# Designing a nanobody against a DUF6455 protein

The target was a DUF6455 domain-containing protein from Rhodobacterales: MEDHGNLSMHFWLAQGMARTIGVNVNQALNEGQIGRGEFSELIARCCHCDRSDTCMTWMGQQVSGAEALPGWCALKDRFEALRELA

The starting nanobody, numbered sequentially along its chain: QVQLQESGGGLVQAGGSLRLSCAASGQISIIDAMGWFRQAPGKEREFVALIMLSDGSTYYADSVQGRFTISRDNAETTVYLQMNSLKPEDTAVYYCAAMPNVDLAPSGRLHYWGQGTQVTVSS

Predicted starting complex, target first:
């Protein structure tokens, strides 16, 4: 429901959250570190997350990046794993 | 570079209204979204509202849903925040933000910020 109305925002949020810990999702896709189907599933997971306010607030507080994503972020484990492959 | 200039802040009685404006200039072609954050004294900056420039979708923090409306000018990269039914808890410095396309932004930058405009709601 909110997923359709939120797709463009959640796409931005997911990429932004990855960037806070130094992960460039577009580069990871191009290098084959994550598949396009898997990334689409991550976006869908983000769209089901009811924490968009918290996510926007948290990213707005990050001046120079973060060492880890917050524990409430559904994408945390996968993006941190991508960081370790880089 | 993207530069943001806010205007429209001021002092207002509880229950009143204000309209904030934010004009963007510079490399505006790289901006995916614009929005508003606010910071009350002694608190951290928090999200208020967002509009996606590609499709006009809007999103609001729960605390302002139904009272605030974000909109944009079709002819210019200017966004507005119409704030109705203002409460003393809305007192804060309001910051305009521009959220660039993450692939096009230099050094992974996530936000460009304005200097802020003060909104004070008296009881």
């Amino acid at each position: 429901m909110e997923d359709h109305g939120n797709l463009s925002m959640h796409f931005w949020l997911a990429q932004g959250m990855a960037r806070t810990i130094g992960v460039n999702v577009n580069q990871a896709l191009n290098e084959g570190q994550i598949g396009r189907g898997e990334f689409s599933e991550l976006i869908a997971r983000c769209c089901h997350c009811d924490r968009s306010d918290t996510c926007m607030t948290w990213m707005g507080q990050q001046v120079s990046g973060a060492e880890a994503l917050p524990g409430w972020c559904a994408l945390k484990d996968r993006f941190e794993a991508l960081r370790e492959l880089a | 570079q993207v530069q943001l200039q806010e205007s429209g802040g001021g002092l207002v009685q509880a229950g009143g209204s204000l309209r904030l404006s934010c004009a963007a200039s510079g490399q505006i072609s790289i901006i995916d979204a614009m929005g508003w954050f606010r910071q009350a004294p002694g608190k951290e900056r928090e999200f208020v509202a967002l509009i996606m420039l590609s499709d006009g979708s809007t999103y609001y923090a729960d605390s302002v849903q139904g009272r605030f409306t974000i909109s944009r000018d079709n002819a210019e990269t200017t966004v507005y925040l119409q704030m109705n039914s203002l409460k003393p808890e809305d007192t804060a410095v309001y910051y305009c933000a521009a959220m660039p396309n993450v692939d096009l932004a230099p050094s992974g930058r996530l936000h460009y910020w304005g200097q802020g405009t003060q909104v004070t709601v008296s009881s």

All structures and binding changes here were computed by a model, not measured.

## 1. Positions 57, 99 and 103

The model suggested that replacing the binder's Ser57 with His, Met99 with Tyr and Asp103 with Glu left affinity lower than before. Tyr99, in CDR3, kept methionine's contact with target Trp12, and Glu103 hydrogen-bonded to target Asn26. However, the binder's Asp32 left Trp12 and its Asp55 lost a hydrogen bond to target Ser8. No single replacement could be blamed.

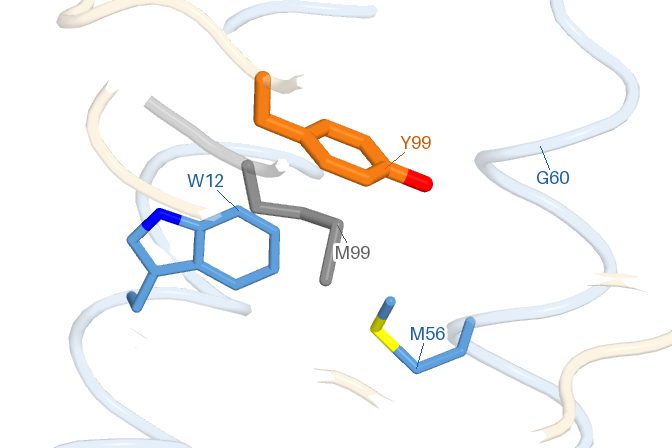
Met99 to Tyr near target Trp12, Met56 and Gly60, with the old side chain gray, the new one orange and target residues blue. Each close-up shows one of several predicted models, with close polar atoms joined by dashes; the discussion ignores those that don't recur across predictions.

## 2. Positions 59, 100 and 110

For the mutant with Tyr59 to Asn, Pro100 to Ile and Leu110 to Asp, binding was expected to be far weaker than the current lead's. The original residues had touched target Asn6, Met9, Trp12 and Gly16. The model could not place the mutant reliably, leaving no new contacts to interpret.

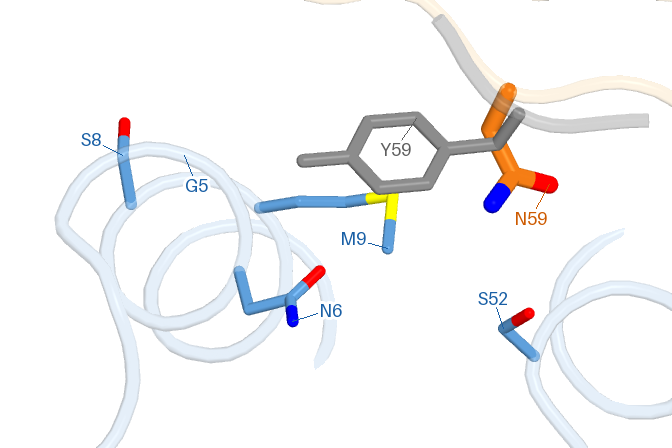
Tyr59 to Asn near target Asn6, Met9 and Ser52.

## 3. Positions 32, 59 and 100

Next came Asp32 to Trp, Tyr59 to Thr and Pro100 to Val, which together lowered predicted affinity. Binder positions 32 and 100 kept their contacts with target Trp12. The shorter Thr59, in CDR2, reached target Met9 but no longer Asn6, although that loss was not tested separately.

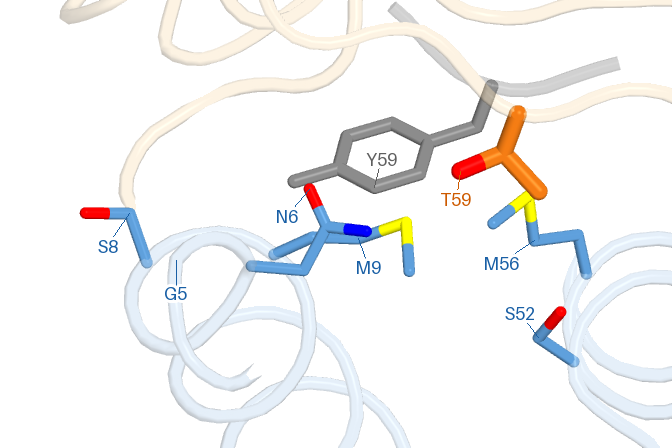
Tyr59 to Thr near target Asn6, Met9 and Ser52.

## 4. Position 103

Asp103 to Phe, in CDR3, was predicted to be a strongly affinity-reducing replacement. The aspartate had rested against target Asn26. With phenylalanine the model found no trustworthy arrangement, so contacts could not explain the drop.

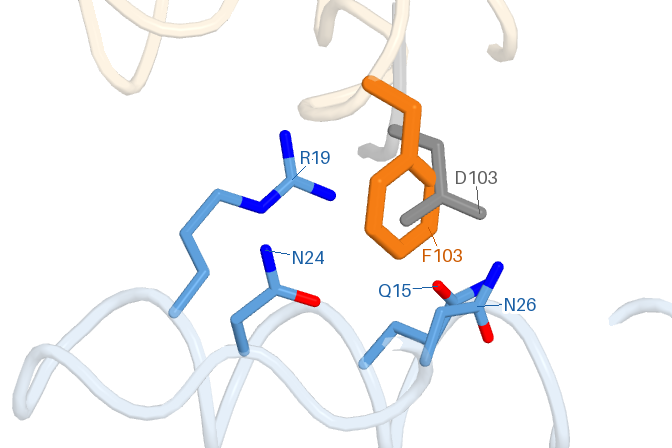
Asp103 to Phe near target Gln15, Arg19 and Asn26.

## 5. Position 55

Against the current lead, Asp55 to Val in CDR2 was computed to bind worse. Valine cannot form aspartate's side-chain hydrogen bond and only grazed target Ser8. Binder Pro100 also lost its backbone hydrogen bond to target Trp12. The exposed position may have preferred a polar residue.

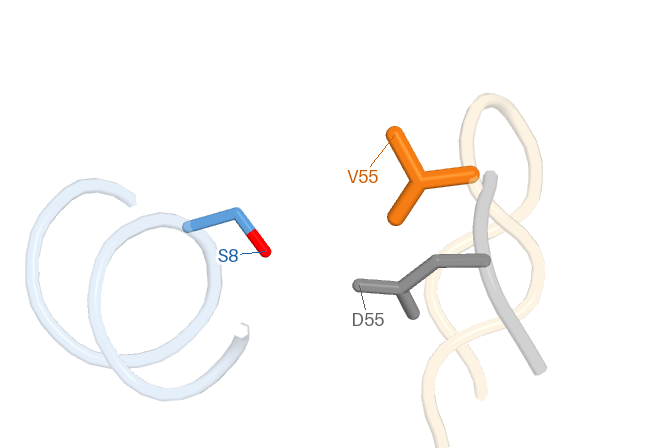
Asp55 to Val beside target Ser8.

## 6. Position 32

The binder with Asp32 to Pro, in CDR1, underperformed the current lead in predicted binding. Proline still touched target Trp12, but the binder's Pro100 and Val102 lost backbone hydrogen bonds to target Trp12 and Arg19. Its rigid ring may have disturbed the neighboring CDR3 loop.

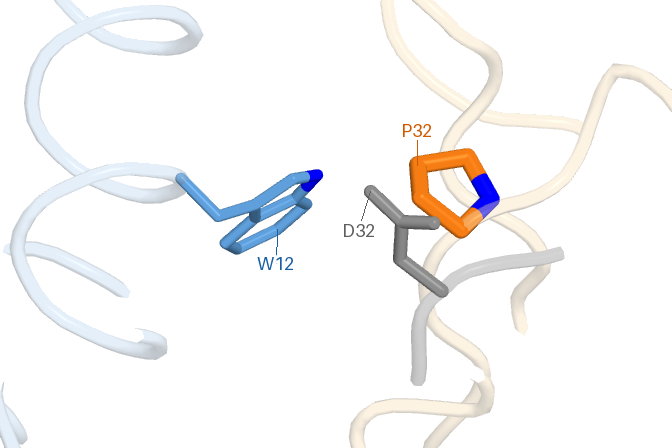
Asp32 to Pro beside target Trp12.

## 7. Position 102

The model suggested that Val102 to Leu, in CDR3, raised affinity. Leucine retained valine's contacts with target Gln15 and Arg19, including the backbone hydrogen bond to Arg19, and also reached Trp12. Its extra carbon probably covered more of that aromatic ring. This mutant became the current lead.

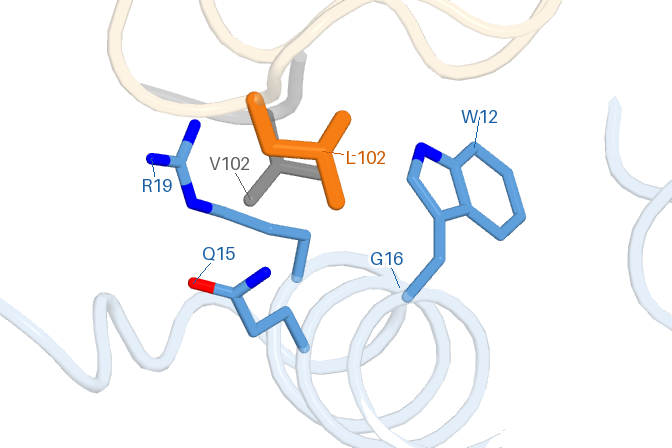
Val102 to Leu near target Trp12, Gln15 and Arg19.

## 8. Positions 103, 108 and 111

With Asp103 to Phe, Gly108 to Pro and His111 to Phe, all in CDR3, binding was expected to be stronger, and all three were carried forward. Phe103 gave up aspartate's salt bridge with target Arg19 but lay against Phe11, Gln15, Asn26 and Leu29, with backbone hydrogen bonds to Gln15 and Asn26. Phe111 extended histidine's contact with target Met59 to Trp12, Met56 and Gly60. Pro108, like glycine, only skimmed the target.

Greater nonpolar burial was a plausible cause, but credit could not be divided. Since Phe103 alone had fared badly in mutant 4, its effect apparently depended on the surrounding loop.

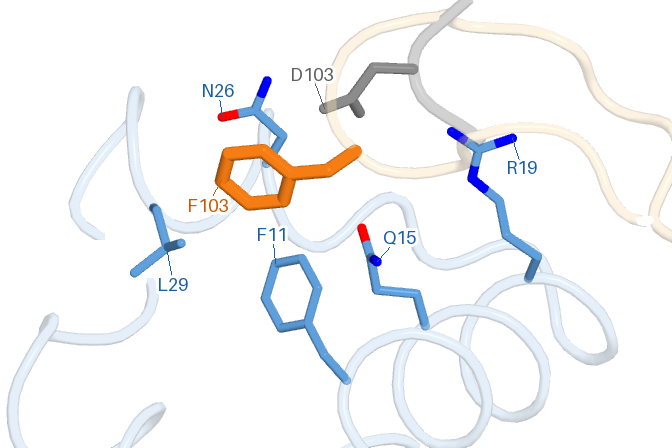
Asp103 to Phe near target Phe11, Gln15, Asn26 and Leu29.

## 9. Position 52

Consider Met52 to Phe, in CDR2, which lowered predicted affinity relative to the current lead. The ring kept methionine's contacts with target Ser8 and Met9 and added Trp12, while binder Asp32 lost its contact with Trp12. Flexible methionine perhaps fitted this space better.

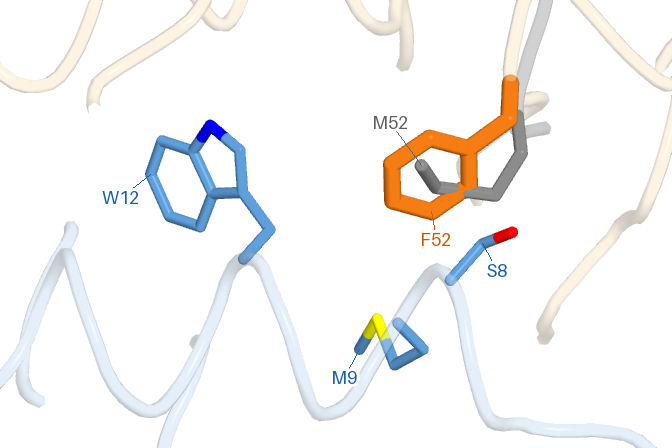
Met52 to Phe near target Ser8, Met9 and Trp12.

## 10. Positions 102, 103 and 110

Leu102 to Ala, Phe103 to Ile and Leu110 to Ala together made a sharply affinity-reducing change in the model. Ala102 no longer lay against target Trp12 and Gln15, Ile103 held only Asn26, and Ala110 lost leucine's close fit against Gly16, Arg19 and Met59. Shrinking three side chains probably removed too much of CDR3's nonpolar surface.

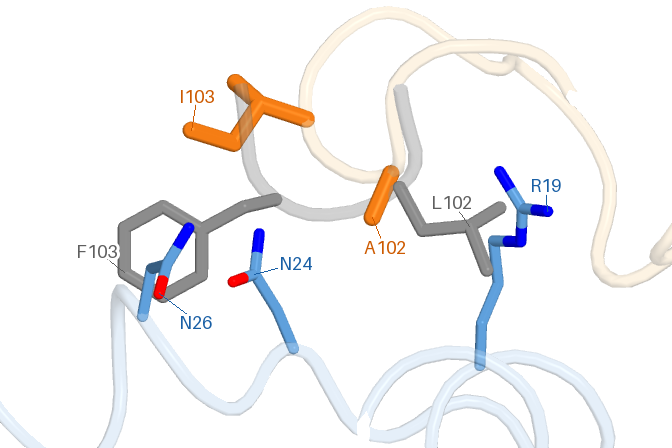
Phe103 to Ile and Leu102 to Ala near target Arg19, Asn24 and Asn26, with the old binder laid onto the new pose.

## 11. Position 59

Versus the current lead, Tyr59 to Leu was predicted to bind better, and it was kept. Leucine gave up tyrosine's hydrogen bond to target Asn6, stayed against Met9 and gained Ser52. Binder Asp55 now bonded to Asn6. A compact hydrophobic side chain seemed to suit the surface by Met9, with neighbors meeting the polar need.

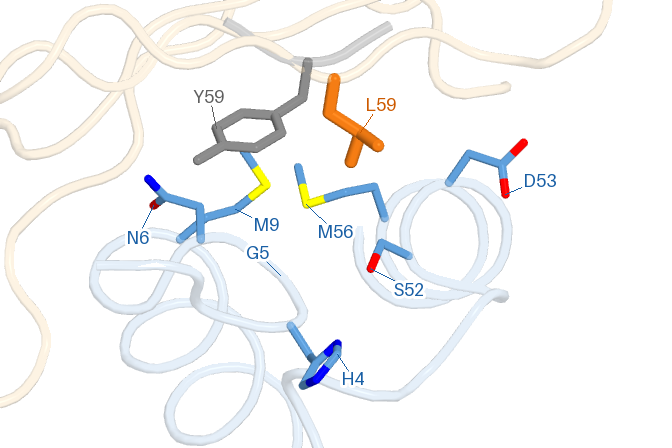
Tyr59 to Leu near target Asn6, Met9 and Ser52.

## 12. Positions 57, 59 and 102

The binder with Ser57 to Val, Leu59 to His and Leu102 to Glu fell far below the current lead in predicted binding. Val57 lost serine's hydrogen bond to target Asn6, while His59 touched the same residues as leucine. Glu102 formed a salt bridge with target Arg19 but left Trp12. The new charge pair evidently did not offset the combined losses.

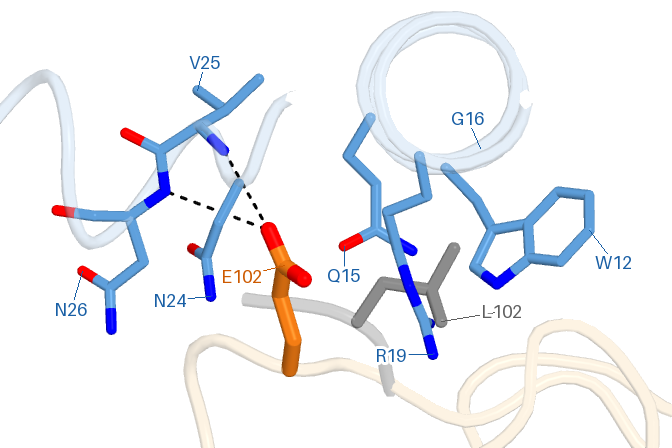
Leu102 to Glu near target Trp12, Gln15 and Arg19.

## 13. Position 111

The model suggested that Phe111 to Ile left affinity about where it was, so the lead was unchanged. Isoleucine only brushed target Trp12, Met59 and Gly60, which the ring had covered. Binder Met99 gained target Met56 and binder Leu110 gained Trp12, possibly compensating.

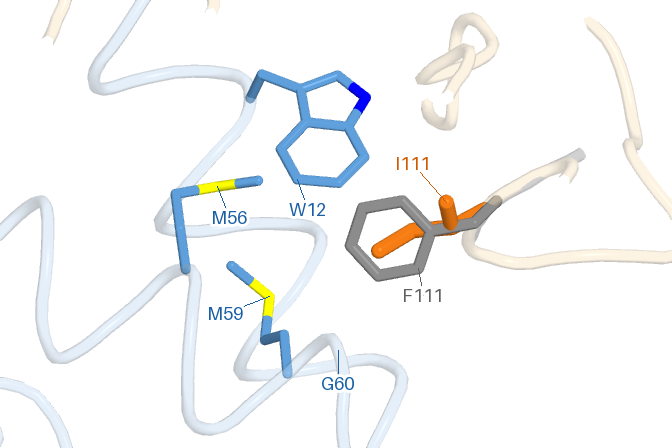
Phe111 to Ile near target Trp12, Met56, Met59 and Gly60.

## 14. Position 55

For Asp55 to Ser, binding was expected to be on par with the current lead's, and aspartate stayed. Serine lost the hydrogen bond to target Asn6 and scarcely reached Ser8. That bond thus appeared dispensable. Serine may have tolerated solvent better than valine had, although the two were tried in different leads.

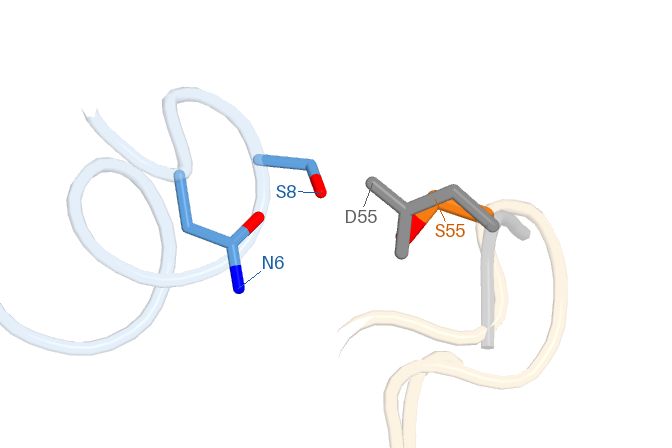
Asp55 to Ser near target Asn6 and Ser8.

## 15. Positions 52, 55 and 59

Combining Met52 to Phe, Asp55 to Gly and Leu59 to Tyr in CDR2 lowered predicted affinity. Tyr59 hydrogen-bonded to the backbone of target Gly5 and Asn6 but left Ser52. Gly55 made no lasting contact, and binder framework Glu44 lost its hydrogen bond to target Gln61. The result agreed with the separate preferences for Met52 and Leu59.

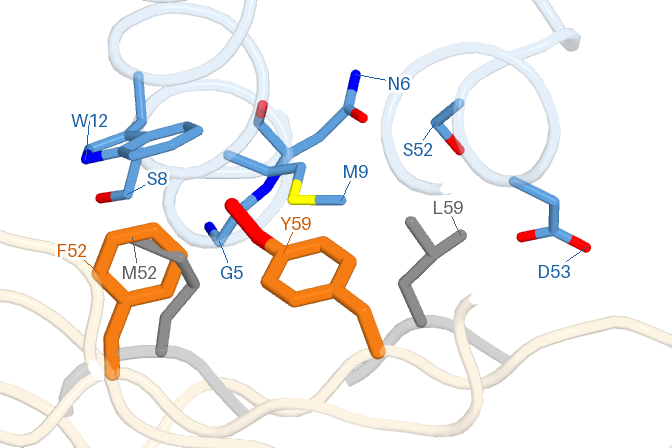
Leu59 to Tyr and Met52 to Phe near target Gly5, Asn6, Ser8, Met9 and Ser52.

## 16. Position 103

Phe103 to Ile alone was computed to be roughly affinity-neutral, and phenylalanine was retained. Isoleucine stayed against target Phe11 and Asn26 but lost Gln15, Leu29 and the backbone hydrogen bonds. A smaller hydrophobic residue apparently sufficed, which cast suspicion on the alanines in mutant 10.

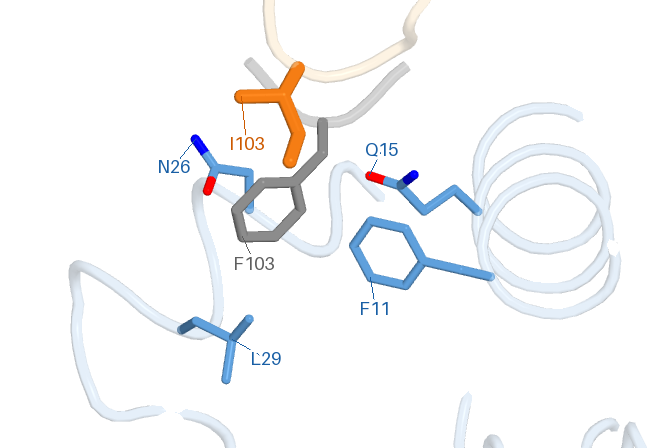
Phe103 to Ile near target Phe11, Gln15, Asn26 and Leu29.

## 17. Positions 59, 103 and 110

Versus the current lead, the mutant with Leu59 to Phe, Phe103 to Asp and Leu110 to Phe was predicted to bind far worse. Both new rings touched more target residues than the leucines had, but Asp103 withdrew from target Phe11 and Leu29. Uncovering that hydrophobic patch may have been costly, as may crowding by the rings.

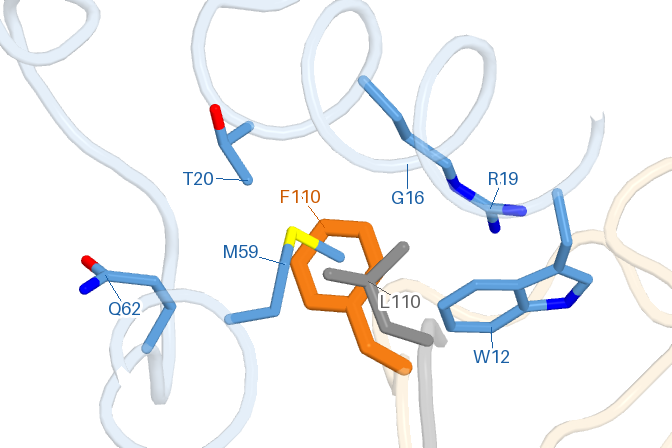
Leu110 to Phe near target Gly16, Arg19, Thr20, Met59 and Gln62.

## 18. Position 100

The binder with Pro100 to Glu roughly matched the current lead in predicted binding and was not adopted. This CDR3 position kept its hydrogen bond to target Trp12. Because that bond used the backbone, the side chain probably mattered little.

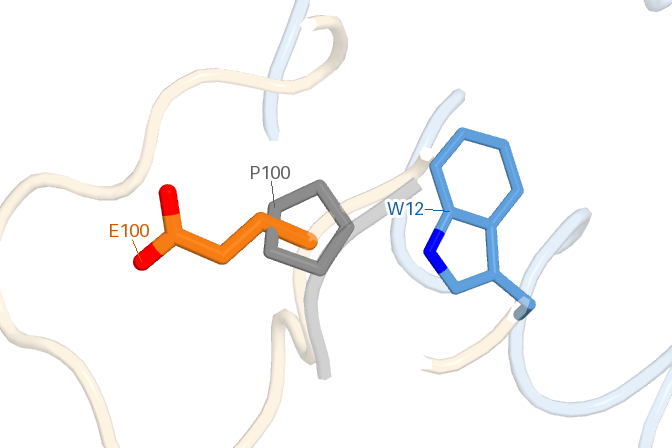
Pro100 to Glu beside target Trp12.

## 19. Position 110

The model suggested that Leu110 to Tyr, in CDR3, lowered affinity. Tyrosine kept target Met59, reached Trp12 and hydrogen-bonded to Thr20, but lost leucine's fit against Gly16 and Arg19. The shallow hollow that glycine leaves on a helix probably suited leucine better than a large ring.

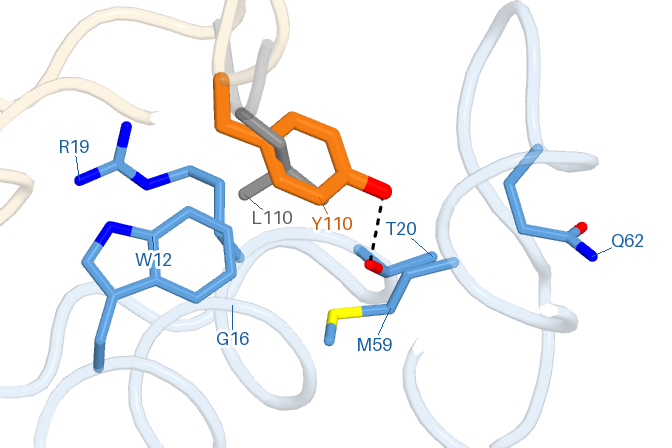
Leu110 to Tyr near target Trp12, Gly16, Arg19, Thr20 and Met59.

## What the predictions favored

The best design was mutant 11, predicted to bind far better than the start, with a confidently modelled interface. It carried Tyr59 to Leu, Val102 to Leu, Asp103 to Phe, Gly108 to Pro and His111 to Phe.

Its sequence was: QVQLQESGGGLVQAGGSLRLSCAASGQISIIDAMGWFRQAPGKEREFVALIMLSDGSTLYADSVQGRFTISRDNAETTVYLQMNSLKPEDTAVYYCAAMPNLFLAPSPRLFYWGQGTQVTVSS

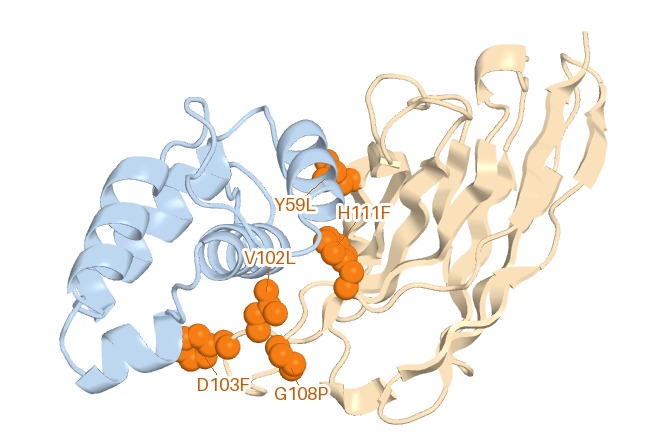
The final complex, with the target pale blue, the binder pale orange and side chains that differ from the start as orange spheres.

The predictions favored hydrophobic side chains sized to the target's helical surface: binder Leu102 against Trp12 and Gln15, Leu110 over Gly16, and Met52 and Leu59 beside Met9. In the remodelled CDR3, either Phe or Ile served at binder position 103, by target Phe11, and at 111, by target Met59. The untested framework residues Phe37, Glu44, Arg45, Phe47 and Trp113 held the target's stretch from Asp53 to Gln61. Binder position 55 accepted Asp or Ser, and position 100 accepted Pro or Glu.

The predictions disfavored Pro at binder position 32, Phe at 52, Val at 55 and Tyr at 110. Combinations that put alanine at 102 and 110, or an acid at 102 or 103, also fared poorly. On this target, the model tended to favor well-fitted nonpolar contact over an extra hydrogen bond or salt bridge.